The site on the bacterial gamma-glutamylcyclotransferase AIG2-like domain-containing protein posed a problem of mixed chemistry: a binder had to cover helices bearing methionine, leucine and proline while accommodating glutamates interspersed with aromatic rings. Every structure and binding effect described here was a computational estimate, plausible but never measured.

Target sequence: MQHYLFVYGTLRQNANHPMHQLLAEHSCFGAMARYQARLYQVDYYPGAVPSNNSADQVVGELYQLIQPELLLPALDNYEECSPQFAQPHEYRREQQSVMLENGNSVVAWVYVYNRSTKGLTLIQSGDFLADKIAQ

Starting nanobody: EVQLVESGGGVVQPGGSLRLSCAASGFTFDYYFMSWVRQAPGKGPEWVSSIFWDGILKLYADSVKGRFTISRDNSKNTLYLQMNSLRPEDTALYYCARDLYTKRGRNFDYSSQGTLVTVSS

Backbone model:
Amino acid sequence: MQHYLFVYGTLRQNANHPMHQLLAEHSCFGAMARYQARLYQVDYYPGAVPSNNSADQVVGELYQLIQPELLLPALDNYEECSPQFAQPHEYRREQQSVMLENGNSVVAWVYVYNRSTKGLTLIQSGDFLADKIAQ
Amino acid sequence: EVQLVESGGGVVQPGGSLRLSCAASGFTFDYYFMSWVRQAPGKGPEWVSSIFWDGILKLYADSVKGRFTISRDNSKNTLYLQMNSLRPEDTALYYCARDLYTKRGRNFDYSSQGTLVTVSS
Repeated sequence: MQHYLFVYGTLRQNANHPMHQLLAEHSCFGAMARYQARLYQVDYYPGAVPSNNSADQVVGELYQLIQPELLLPALDNYEECSPQFAQPHEYRREQQSVMLENGNSVVAWVYVYNRSTKGLTLIQSGDFLADKIAQ
Repeated sequence: EVQLVESGGGVVQPGGSLRLSCAASGFTFDYYFMSWVRQAPGKGPEWVSSIFWDGILKLYADSVKGRFTISRDNSKNTLYLQMNSLRPEDTALYYCARDLYTKRGRNFDYSSQGTLVTVSS
């Protein structure tokens, strides 16, 4: 069974975070993709929450995982959603449907934001790297 | 239970070398980043170096770049620190730590007791 991961924040290729190197060493880039969700600025990093509104679209990157049994536990630690972290976790890892530019859907792992979005700034474009917030 | 046991400390002259080892047990070593941390007398802990689980990405504090080399042997569940060109200011208790390396920074959930490195004439 092939495993896919959709990343939309600090794990993206151009986000310049060291954890992208980990992803790149254990996966193959597949395509740009979109996930029906709302994107919020959580801290220096974003969070996506699924949406029933088809106008809500999050831009991200789809990766085919080579060794998911090694990569996913480390990413769970990075996202603070592995068992040693106190509940409720800030993110949860779920399988979600994402859409490729060719119109095909792919089921992929997504780190979905798992806390209240009250008070968080919506990233209107849905693209974390396009909506750089001046600080 | 998670156990980290370090060895290799001692007394050396300035310019000398030491190699520290850290034997890990009680967890799947290959799944974790590992770090070396040191604490000089009268000071707080100072991060020294980290290594990703596959041994490829290595990170160093500026104070040790070019002199120290971190490595790991996943088949032996062992972490290493090769310390060359030692200086008196490298004198410290050195310990290894399991590093969760989260989006919020380094998070050392288990650490060894430490081995003393003394650099003096």

Numbering ran sequentially along each chain. Each mutant carried substitutions in the nanobody and was compared with its template, the best design up to that point.

R104Y replaced an arginine in the third binding loop (CDR3) that formed salt bridges with target E80 and E90, hydrogen-bonded to Y45 and lay near R115. In silico, affinity fell far below the template's, and no reliable binding mode emerged. The two glutamates probably needed a cationic partner, which tyrosine could not supply.

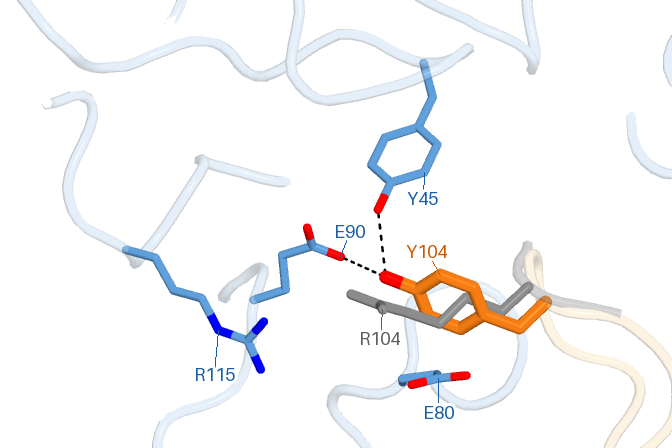
R104Y beside target Y45, E80, E90 and R115, with the old side chain gray, the new one orange and target residues blue. Each close-up shows one of several predicted models, with close polar atoms joined by dashes; a bond that most other predictions lack is treated as absent in the text.

F33L, W53I, T102E and K103N spanned all three loops. Binder F33 had touched target M19; W53, target L22, H26, L71 and A74; and T102, target Y78, E80 and F85. Binder K103 had paired with target E79 amid Y45, Y78 and Y91. Of the two designs, the template was by far the better predicted binder. The mutant could not be placed with confidence. Adding an acid and removing a base near glutamates was a plausible cause, though not an isolated one.

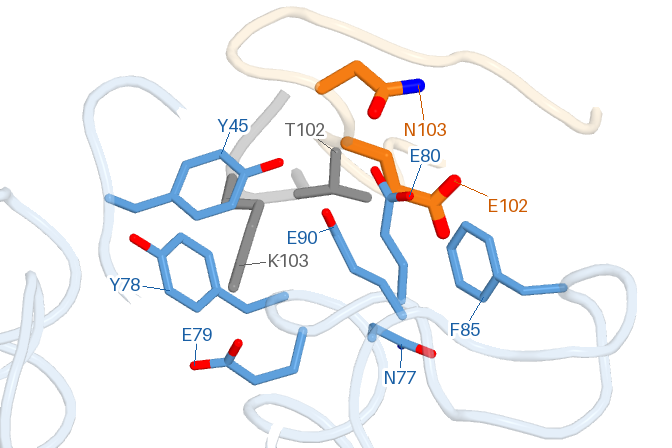
K103N and T102E, superimposed on the template's pose, with target Y45, N77, Y78, E79, E80, F85 and E90.

Y31D, F52D, I56V and Y101L altered residues resting on target L70 and P73, on L22, on E25, and on H17 and M19, respectively. The prediction was a large regression from the template, with no dependable contacts. Exchanging aromatic rings for aspartates beside nonpolar surface may have contributed.

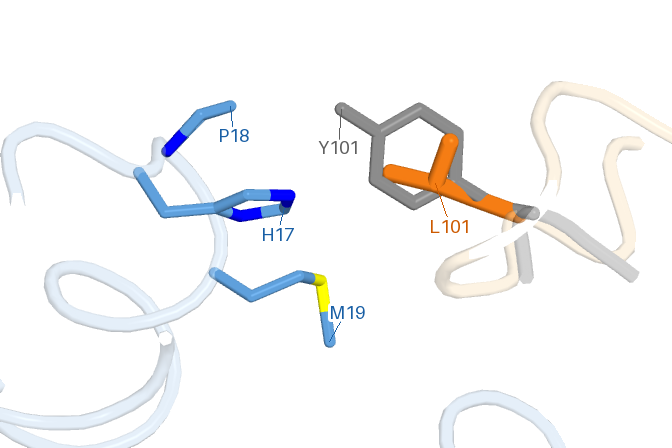
Y101L with target H17, P18 and M19.

L100F and T102I both fell in CDR3, where the leucine had lain against target Q84 and F85 and the threonine had hydrogen-bonded to target E80. Together they were expected to lower affinity sharply. The binding geometry was uncertain, and the added bulk could not be separated from the lost hydroxyl.

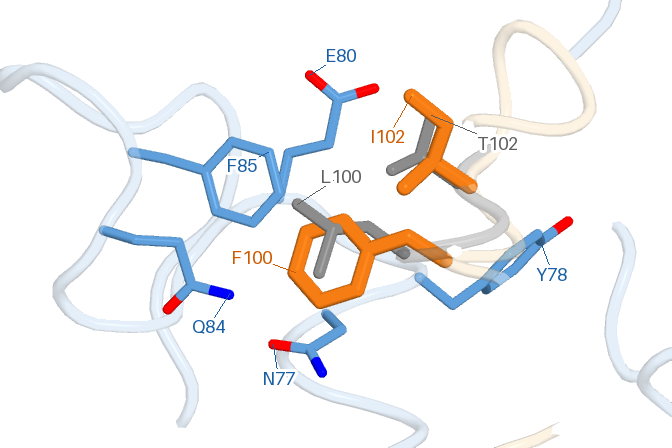
T102I and L100F with target N77, Y78, E80, Q84 and F85.

W53V and K103Y replaced the CDR2 tryptophan lying across the target's helices and the lysine paired with target E79. Computed affinity declined steeply relative to the template, and no trustworthy complex resulted. Reduced nonpolar coverage and the missing charge were both possible explanations.

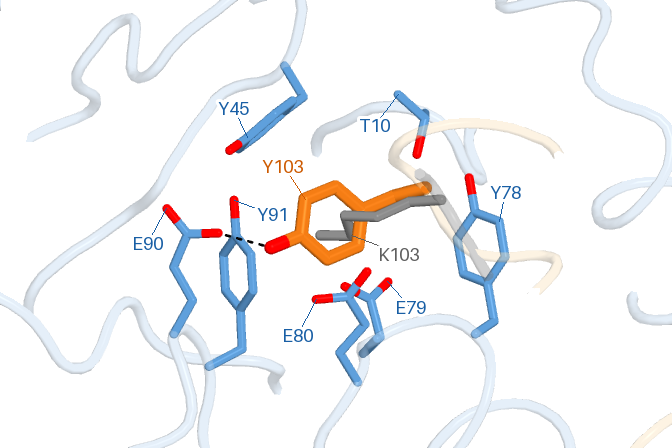
K103Y with target T10, Y45, Y78, E79, E80, E90 and Y91.

F33L and L100Y changed the CDR1 contact with target M19 and the CDR3 contact with target Q84 and F85. Between mutant and template, the stronger modelled binder was the template. The mutant's placement was unsure, leaving open whether the smaller residue or the larger one fitted poorly.

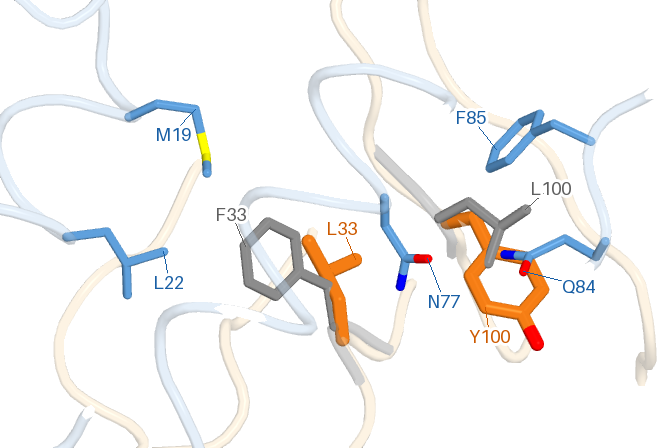
L100Y and F33L with target M19, L22, N77, Q84 and F85.

W53Q, L57T, Y101P and R104K affected, in order, contacts with the target's helices, with its Q21, with its H17 and M19, and with its E80 and E90. The computed result was a severe setback, without a well-defined interface. Since lysine kept the charge, suspicion fell more on the lost packing or on proline constraining CDR3.

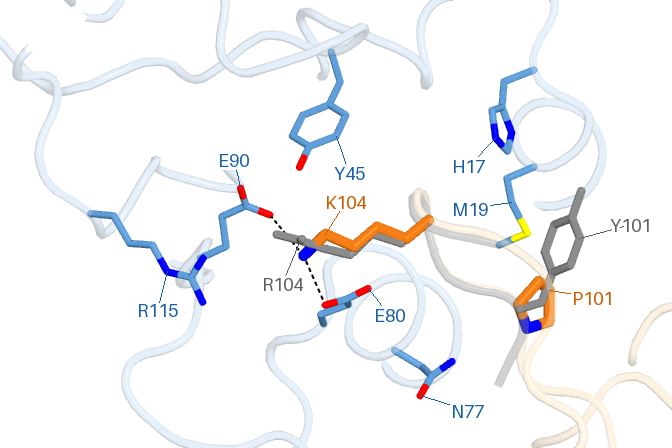
R104K and Y101P with target H17, M19, Y45, N77, E80, E90 and R115.

Y31I, at a CDR1 tyrosine that leaned on target L70 and P73, was expected to leave affinity about intact. The isoleucine only grazed L70, suggesting that the ring's contacts contributed little. The template was retained.

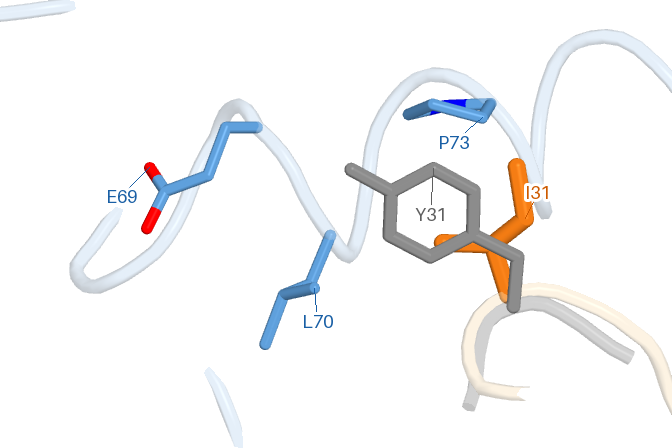
Y31I with target E69, L70 and P73.

T102I alone replaced the threonine that nestled among target Y78, E80 and F85 and hydrogen-bonded to E80. In silico, affinity declined relative to the template, and the new contacts could not be assigned. Isoleucine is also β-branched but is larger and lacks a hydroxyl, so the hydrogen bond or the compact fit probably mattered.

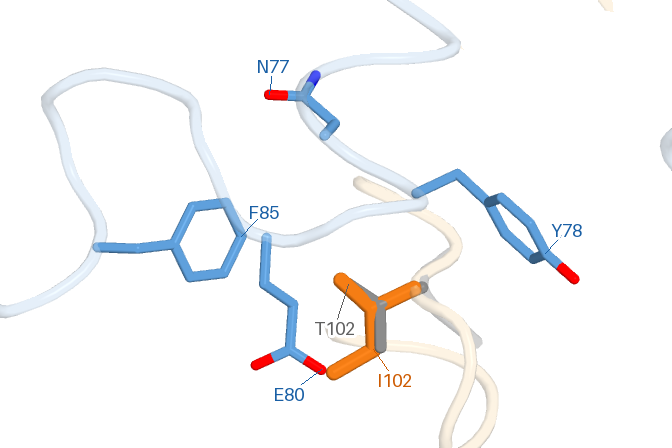
T102I with target N77, Y78, E80 and F85.

L57R, L100Y, T102M and K103W changed a CDR2 contact with target Q21 and three CDR3 residues facing target Y78, E79, E80, Q84 and F85. Of the two, the template was predicted to bind far better. No credible orientation was found for the mutant, which may have suffered from losing both the hydroxyl and the amine that served the glutamates.

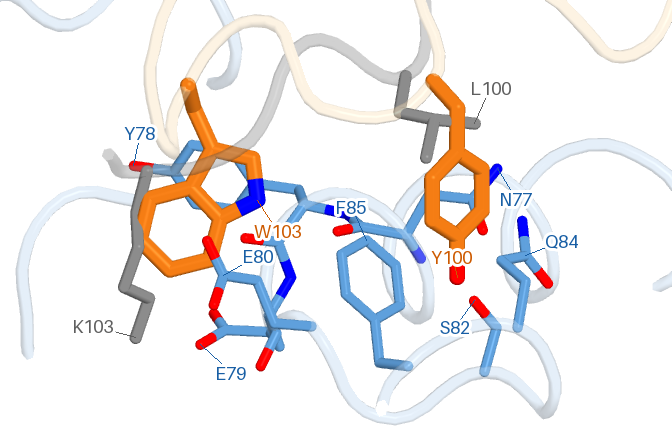
K103W and L100Y, superimposed on the template's pose, with target N77, Y78, E79, E80, S82, Q84 and F85.

F29S, Y31K, I56K and R104K were combined. Binder F29 had no persistent contact, whereas Y31 met target L70 and P73, I56 met target E25, and R104 bridged target E80 and E90. The prediction was an improvement, and this mutant became the template. Binder K104 kept both salt bridges without the hydrogen bond to target Y45, K31 rested on target P73, K56 brushed target E25, and S29 remained unengaged. Binder F52 and L57 gained target H26 and L22, respectively, while W53 lost target L22, L71 and A74. Added positive charge may have suited the acidic site, but no single substitution could be credited.

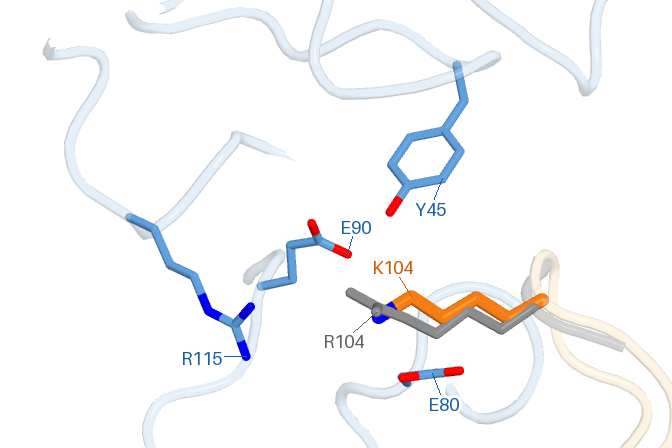
R104K with target Y45, E80, E90 and R115.

L59R, at a leucine flanking CDR2 and touching target P18, was expected to lower affinity. The arginine still reached P18, and binder W53 and K104 gained target H26 and Y45. However, binder K31, F33 and F52 lost target P73, L22 and H26, respectively. A long, charged side chain may have unsettled the nonpolar packing, and leucine was kept.

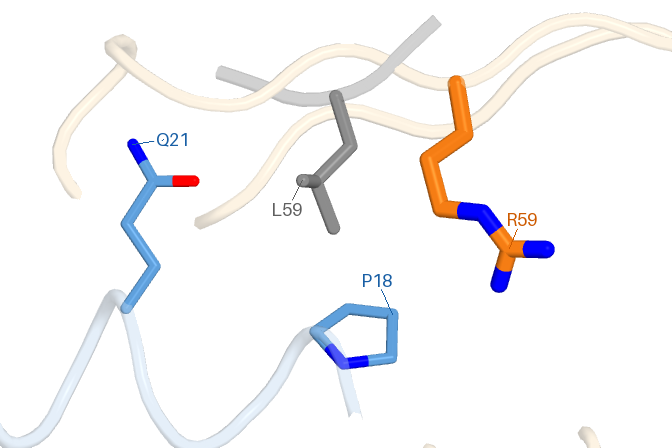
L59R with target P18 and Q21.

N107V replaced a CDR3 asparagine in marginal contact with target F85. Modelled affinity improved over the template, and the substitution was carried forward. Valine likewise only skimmed F85, while binder K104 gained target Y45 and binder K103 lost target Y91. These small changes did not explain the gain.

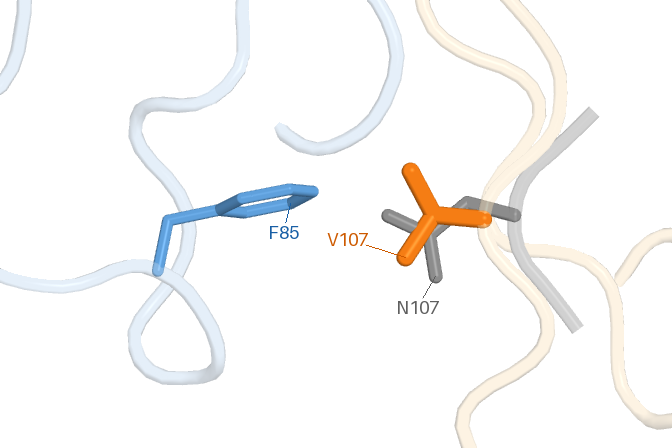
N107V with target F85.

K56I and Y101G restored isoleucine where lysine by then lay against target E25, and removed the ring covering target H17 and M19. Of the two, the better predicted binder was the mutant, which became the template. The nanobody shifted, bringing its I56 onto target L70 and its G101 just within reach of target N77. Binder W47, F52 and W53 gained target P18, M19 and P73, respectively, while binder F33, F52 and W53 lost target M19, H26 and L70. Removing the ring may have allowed a reseating that isoleucine supported, although the two effects were not separated.

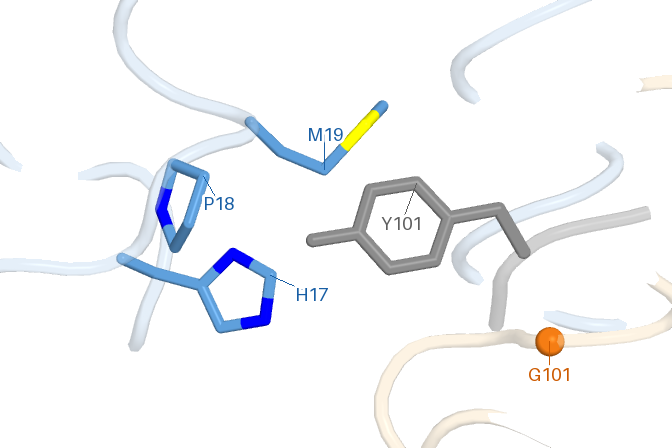
Y101G with target H17, P18 and M19.

F52D and K104R replaced the phenylalanine set against target M19, L22 and A74 and the lysine bridging target E80 and E90. The computed outcome was a large regression, with no reliable binding mode. Arginine had formed the same bridges in the starting design, so a carboxylate on nonpolar surface was the likelier cause.

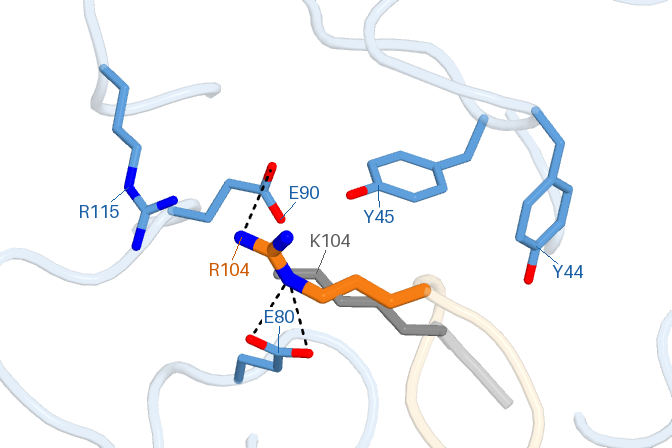
K104R with target Y44, Y45, E80, E90 and R115.

The best design carried F29S, Y31K, Y101G, R104K and N107V, with position 56 back at isoleucine. Its interface was confidently modelled, and it was predicted to bind far better than the starting nanobody.

Final sequence: EVQLVESGGGVVQPGGSLRLSCAASGFTSDKYFMSWVRQAPGKGPEWVSSIFWDGILKLYADSVKGRFTISRDNSKNTLYLQMNSLRPEDTALYYCARDLGTKKGRVFDYSSQGTLVTVSS

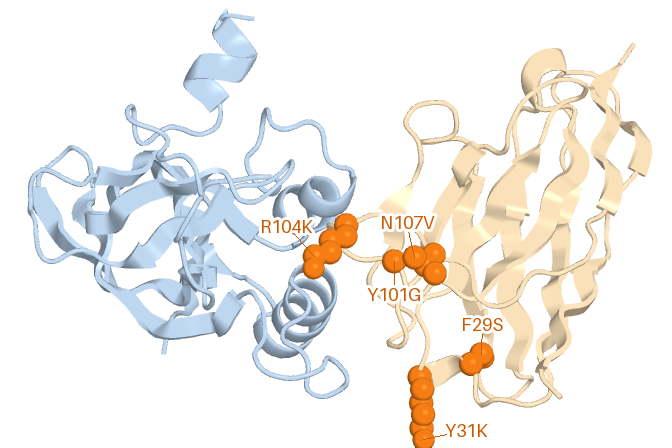
The final complex, with the target pale blue, the binder pale orange and side chains differing from the start as orange spheres.

Overall, the predictions favored a binder with two distinct surfaces. In CDR3, they favored threonine at 102 to hydrogen-bond with target E80, lysine at 103 to pair with target E79 among the tyrosines, and a cation at 104 for target E80 and E90. Around CDR2, they favored aromatic or aliphatic side chains (W47, F52, W53, I56, L57 and L59) over the target's helical P18, M19, L22, L70, P73 and A74. Support for binder positions 52, 53 and 103 came only from contacts and combined substitutions. Binder positions 31 and 101 needed no ring, and valine was preferred to asparagine at 107. The predictions argued against neutralizing either CDR3 cation, replacing the hydroxyl at 102, or introducing charge at 52 or 59.